# Tuning a nanobody against an archaeal DUF211 protein

The target was an archaeal protein containing a DUF211 domain, and the sequence used may represent just one domain of it.

Target sequence: MFIASYSKKHDVRHNVYIQRMVIDVLKPREVDIIEFSKALGSVDGINEVTTSVTEVDVKTETVKVTVKGSNIDFNIVMKVIEGYGAVIRSIDEVSVSK

Starting nanobody (VHH): QVQLAETGGGLVQPGGARTLSCAASESISKFSFLGWYRQAPGKPRELVAEIIGDVVTRYGDSLKGRFTISRDNAANTVNLQMNNLAPEDTALYYCNAARFRGGRRQDYWGQGTQVTVSS

Folding the sequences together gives this model.
């Protein structure tokens, strides 16, 4: 009963949104890093993607994926990454703000 | 072994609309990428639209807003709605489905359906 009376204005003032994430990703070498990055940049709420190769192996590359935006949905980011056959090893940094 | 069959092509007047449909011989849920590409004579094949990871759509340059890709799980089809067609949209349109297996991209292509926009 009390919860149903909350206005949308109060919820907006208390909401925090993901503005940036740094994700450690194991990417197949066959996956083009440029196309991989463009796909992530096509996610609503993402304004900038930086993908840096940190380690190269025979079949894979370890990449540091930094996504920046206004309201990033990690579930969508995860689905794109996993769609390329890549594996998320860790989330190394998350920045949230109002 | 995966077969894709495009339908819906044909002759269209400028400003017209058309929906292309792509039927797959396996469940479209098995693919990480579902898309449409096109190729006009003397030009390279280019992305029209794709769905990635069942959630993200990408469109070729200048096509967003006129073209809409969608999937229909019940019909097991990938559809392309094209609006406000112009002669430069004349091309052979190809359905694409893809997935990664063992770190390798496996692409499947239809034979294409011709869309011709009369002048």

The site centred on two helical stretches of the target, one carrying Glu35, Lys38, Ala39 and Ser42, the other Ile76, Lys79, Val80, Gly83 and Tyr84. Nearby loops and strands added Pro28, Glu30, Val31, Val43, Thr60 and Gly85. Residues are numbered sequentially along each chain, without an antibody numbering scheme.

All structures were generated by modelling, and all effects on binding were computed from them rather than measured. Each variant was built on the current lead, initially the starting nanobody, and compared with it.

## Variant 1: S32D

With S32D in CDR1, predicted binding was weaker. The binder's Ser32 had rested against target Gly83 and hydrogen-bonded to its backbone. Aspartate cannot donate such a bond and may repel a backbone carbonyl, but the variant could not be placed reliably enough to check this.

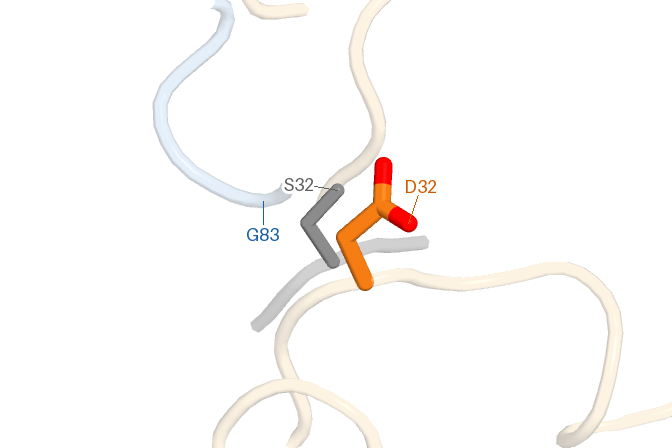
S32D beside target Gly83, with the old side chain gray, the new one orange and target residues blue. In every panel, a dashed line is a polar contact in that particular model; the text goes by what most predictions agree on, which may be fewer bonds.

## Variant 2: G103L

G103L in CDR3 came out ahead in the prediction. Glycine had only grazed target Pro28 and Glu30, whereas leucine lay against Pro28, Lys59 and Thr60. The binder's Phe100 also gained contact with target Pro28 and Glu30, while its Arg58 lost Ser42 and its Arg104 loosened from Glu30. The added nonpolar surface probably outweighed those losses, and this became the current lead.

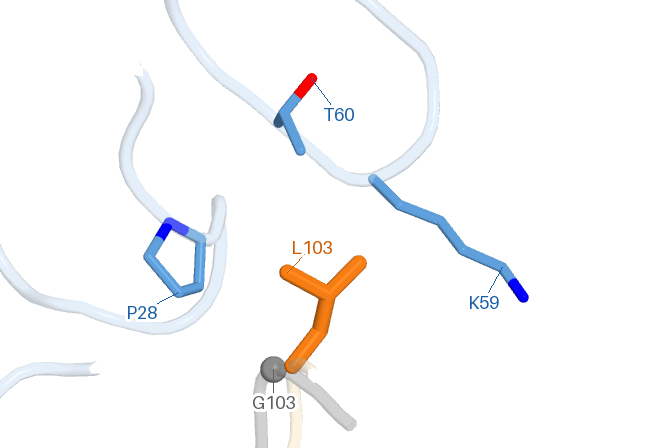
G103L with target Pro28, Lys59 and Thr60.

## Variant 3: G102E

The predicted effect of G102E, also in CDR3, was positive. Glycine had brushed target Gly85, and glutamate made no persistent contact at all, so the contacts did not explain the gain. The substitution joined G103L in the current lead.

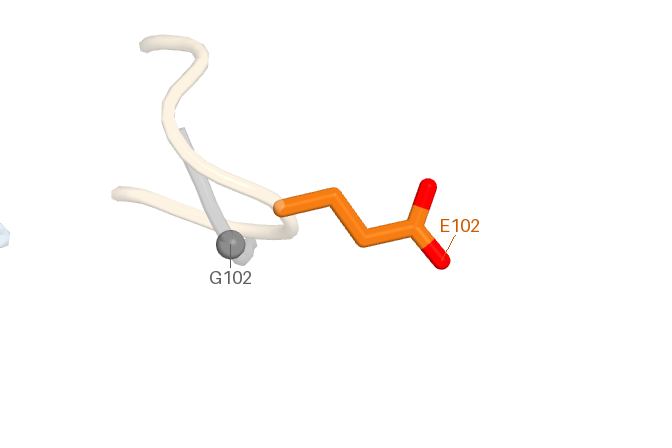
G102E, with no target residue near enough to be drawn.

## Variant 4: F100Y

F100Y left predicted binding essentially unchanged. The binder's Phe100 sat against target Pro28, Glu30, Val31, Tyr84 and Gly85, and tyrosine kept all but Pro28. The shared aromatic ring seemed to do the work, with no evident benefit from the hydroxyl. Phenylalanine stayed.

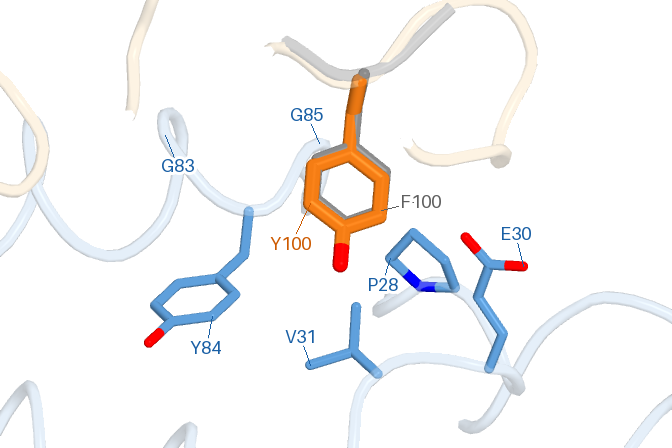
F100Y among target Pro28, Glu30, Val31, Gly83, Tyr84 and Gly85.

## Variant 5: S32H and R104L

Combining S32H with R104L made the modelled interaction much weaker. The first substitution removed the serine bonded to target Gly83, and the second replaced a CDR3 arginine that only skimmed target Glu30. With no dependable pose, this variant alone could not separate their effects.

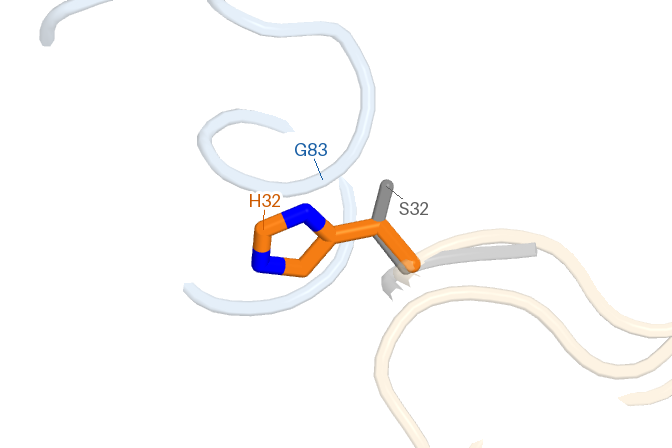
S32H next to target Gly83.

## Variant 6: R104Y and R105N

The CDR3 pair R104Y and R105N was computed to be strongly unfavorable. The binder's Arg104 had been marginal at the interface, but Arg105 had hydrogen-bonded through its backbone to target Glu30. Two positive charges near that acidic residue disappeared together, although the uncertain placement left the cause open.

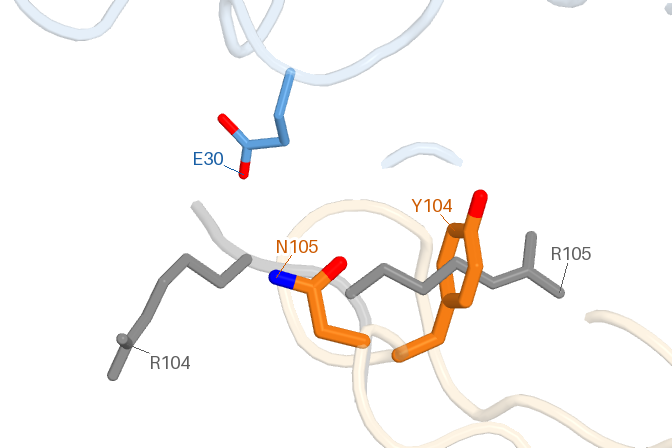
R104Y and R105N near target Glu30.

## Variant 7: F33L and I52L

F33L in CDR1, together with I52L in CDR2, came out behind in the prediction. Leu33 kept phenylalanine's contact with target Tyr84 but lost Gly83. Leu52 settled against target Val80 and Tyr84, where isoleucine had only brushed Ala39 and Tyr84, and binder Glu50 gained a hydrogen bond to Tyr84.

In CDR3, however, Phe100 lost target Glu30 and Leu103 lost target Lys59. The new contacts evidently did not make a better interface, and neither substitution could be singled out.

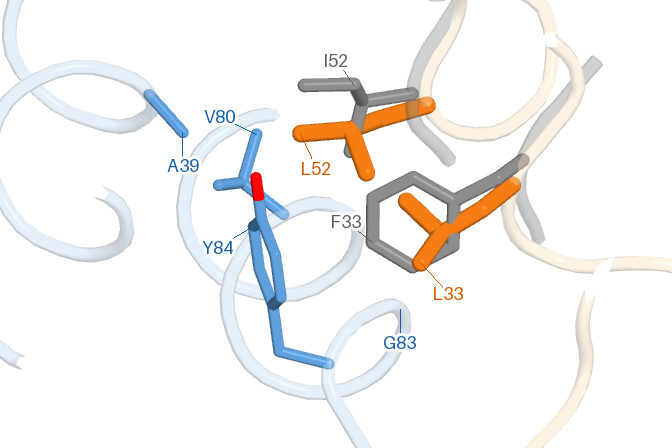
F33L and I52L with target Ala39, Val80, Gly83 and Tyr84.

## Variant 8: F33T

Predicted binding was far weaker with F33T. Threonine still touched target Gly83 but no longer reached Tyr84, suggesting that a small polar residue covered that ring poorly. Binder Ile52 gained Gly83, while Val56, Phe100 and Leu103 lost target Val43, Glu30 and Lys59, respectively.

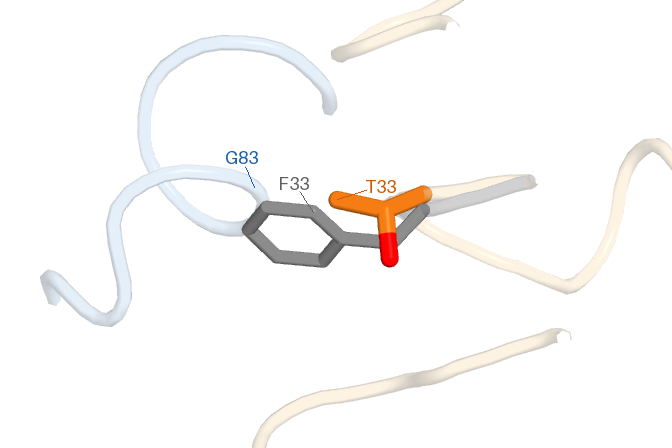
F33T beside target Gly83, with the old binder laid onto the new pose.

## Variant 9: S32A

S32A had a negative predicted effect. Alanine remained against target Gly83, but the hydrogen bond to its backbone was gone. Because alanine is serine without the hydroxyl, this comparison pointed to the value of that bond.

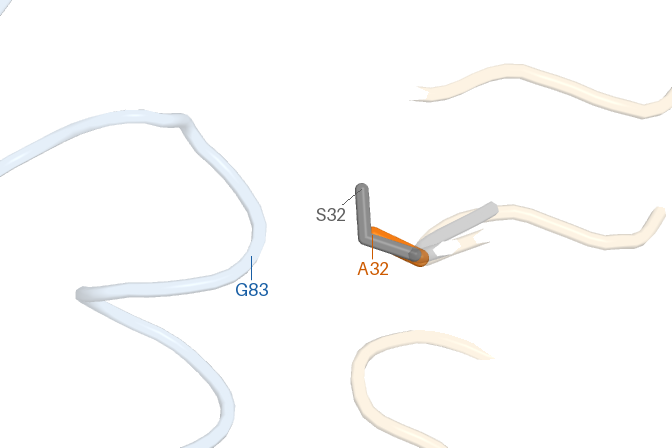
S32A at target Gly83.

## Variant 10: R105N

On its own, R105N fell far behind in the prediction. No trustworthy pose emerged, so the fate of the backbone bond to target Glu30 was unknown. Asparagine has the same backbone groups, so arginine's side chain presumably helped through its charge or by supporting the loop's shape. This substitution could have accounted for the drop in variant 6.

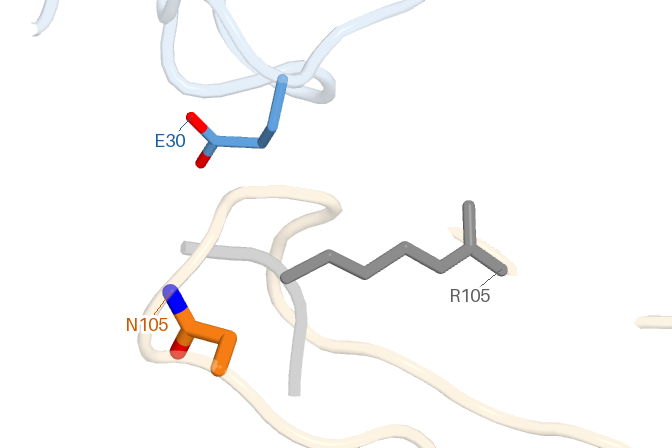
R105N near target Glu30.

## Variant 11: I52M

The modelled interaction became much weaker with I52M. Like leucine earlier, methionine lay against target Val80 and Tyr84, replacing isoleucine's light contacts. Meanwhile, binder Val56 lost target Val43, Arg58 lost Ala39, and binder Glu50 approached the similarly charged target Glu35. Replacing the compact, beta-branched isoleucine may have unsettled the fit of CDR2.

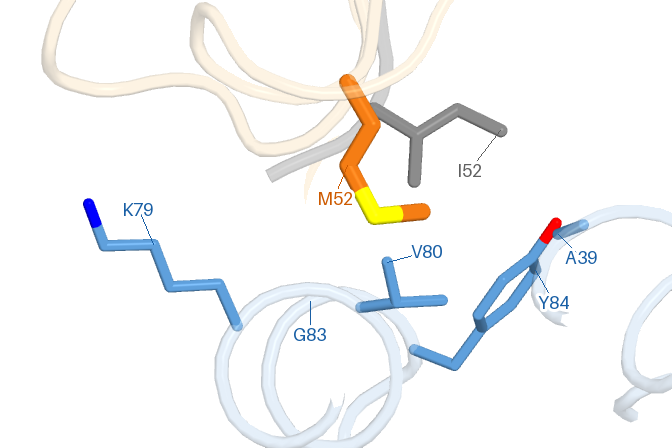
I52M with target Ala39, Lys79, Val80, Gly83 and Tyr84.

## Variant 12: R104T

R104T was about neutral in the prediction and was not retained. Threonine, like arginine, merely grazed target Glu30. Unlike its neighbor at 105, this binder position apparently had little need for a long, positive side chain.

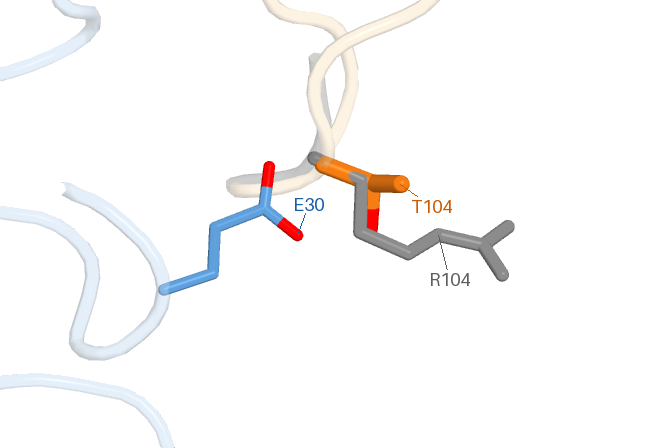
R104T near target Glu30.

## Variant 13: V56N

In CDR2, V56N was computed to be highly unfavorable. Valine had nestled against target Ser42, Val43 and Val80. Asparagine kept both valine contacts and hydrogen-bonded to Ser42, but that bond probably could not repay the cost of removing water from a polar amide in so greasy a spot.

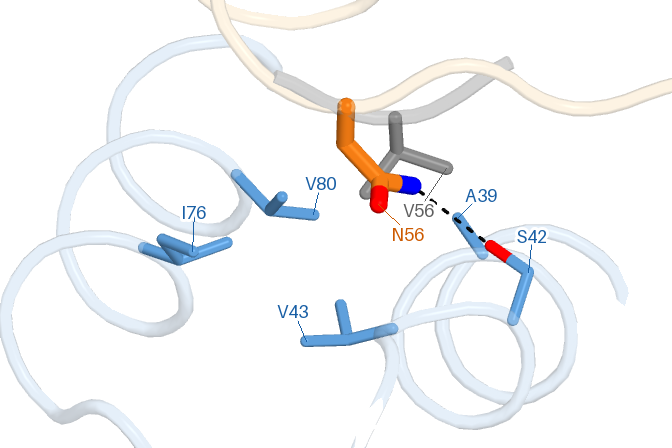
V56N among target Ala39, Ser42, Val43, Ile76 and Val80.

## Variant 14: F100Y and L103F

F100Y with L103F came out level with the current lead in the prediction. Tyr100 preserved phenylalanine's contacts. Phe103 kept target Pro28 and Thr60 and traded Lys59 for Leu26 and Val87, while binder Phe33 lost target Gly83. The larger side chains seemed to be accommodated without net gain, and neither was kept.

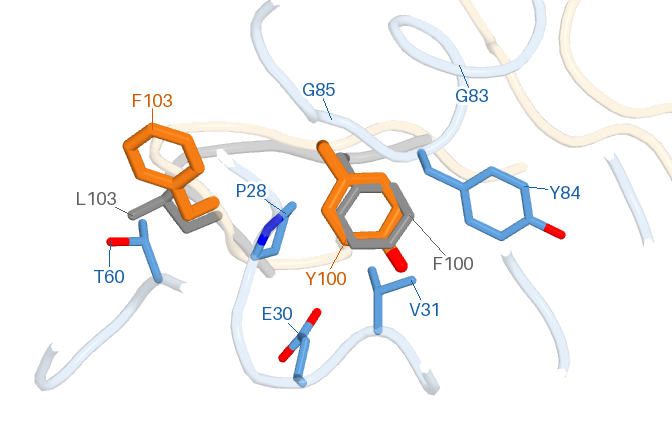
F100Y and L103F with target Pro28, Glu30, Val31, Thr60, Gly83, Tyr84 and Gly85.

## Variant 15: S32H

S32H alone made predicted binding far weaker. Histidine touched target Gly83 without forming serine's hydrogen bond. It fared worse than alanine, so its bulk probably added a penalty. This substitution could have explained variant 5 without any contribution from R104L.

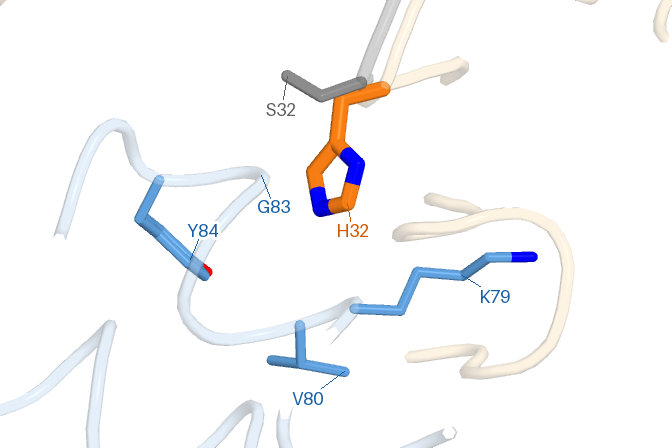
S32H with target Lys79, Val80, Gly83 and Tyr84.

## Variant 16: F33I and R58M

With F33I and R58M, predicted binding was stronger. Ile33 held target Tyr84 but released Gly83, which binder Ile52 picked up. In CDR2, Met58 gave up arginine's salt bridge to target Glu35, kept Ala39 and gained Lys38, whose hydrocarbon stem can suit a nonpolar partner.

There were apparent costs: binder Glu50 moved near target Glu35, Phe100 lost Glu30, and Leu103 lost Pro28 and Lys59. The contacts therefore explained the gain only partly, and neither substitution could take sole credit. Both entered the current lead.

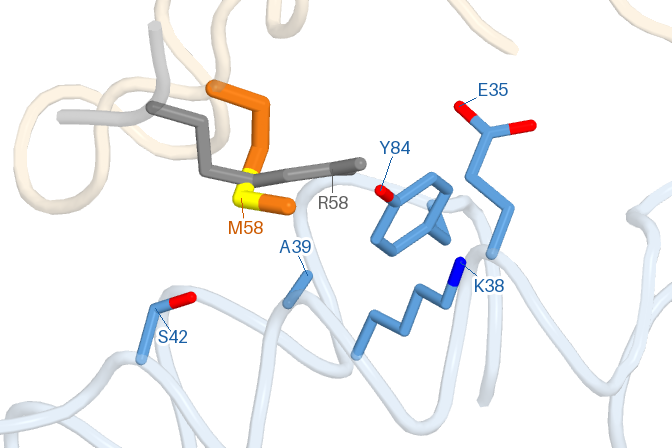
R58M with target Glu35, Lys38, Ala39, Ser42 and Tyr84.

## The resulting design

Variant 16 was the best overall, carrying F33I, R58M, G102E and G103L. Its predicted binding was far stronger than that of the starting nanobody, and its interface was modelled with confidence.

Final nanobody: QVQLAETGGGLVQPGGARTLSCAASESISKFSILGWYRQAPGKPRELVAEIIGDVVTMYGDSLKGRFTISRDNAANTVNLQMNNLAPEDTALYYCNAARFRELRRQDYWGQGTQVTVSS

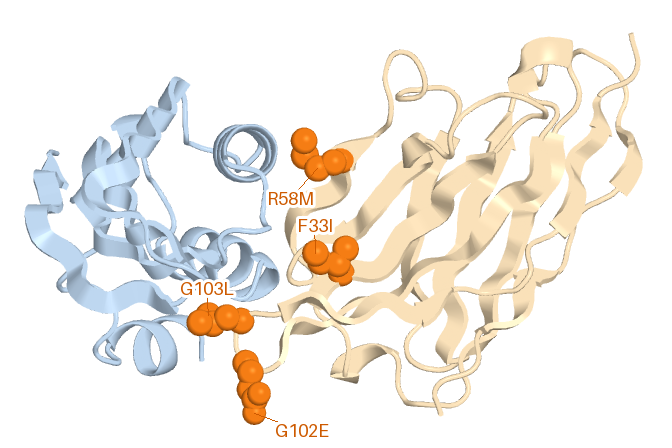
The final complex, with the target pale blue, the binder pale orange and side chains that differ from the start as orange spheres.

## What this target wants from a binder

The predictions favored nonpolar cover around target Tyr84 and its helix. On the binder, that meant a sizeable hydrophobic residue at 33, isoleucine at 52, valine at 56 against target Val80, and an aromatic ring at 100. Binder Val55 covered target Ile76 and Lys79 but was never varied. A large hydrophobic residue at 103 extended the interface toward target Thr60.

Two polar binder residues were favored as well: Ser32, bonded to the backbone of target Gly83, and Arg105 beside target Glu30. Glutamate was preferred to glycine at 102 for unclear reasons, and 104 tolerated threonine. The salt bridge from 58 was dispensable, at least when methionine there accompanied Ile33.

The predictions argued against replacing Ser32, putting asparagine at 105 or methionine at 52, and placing small polar residues at 33 or 56, even where a new hydrogen bond formed.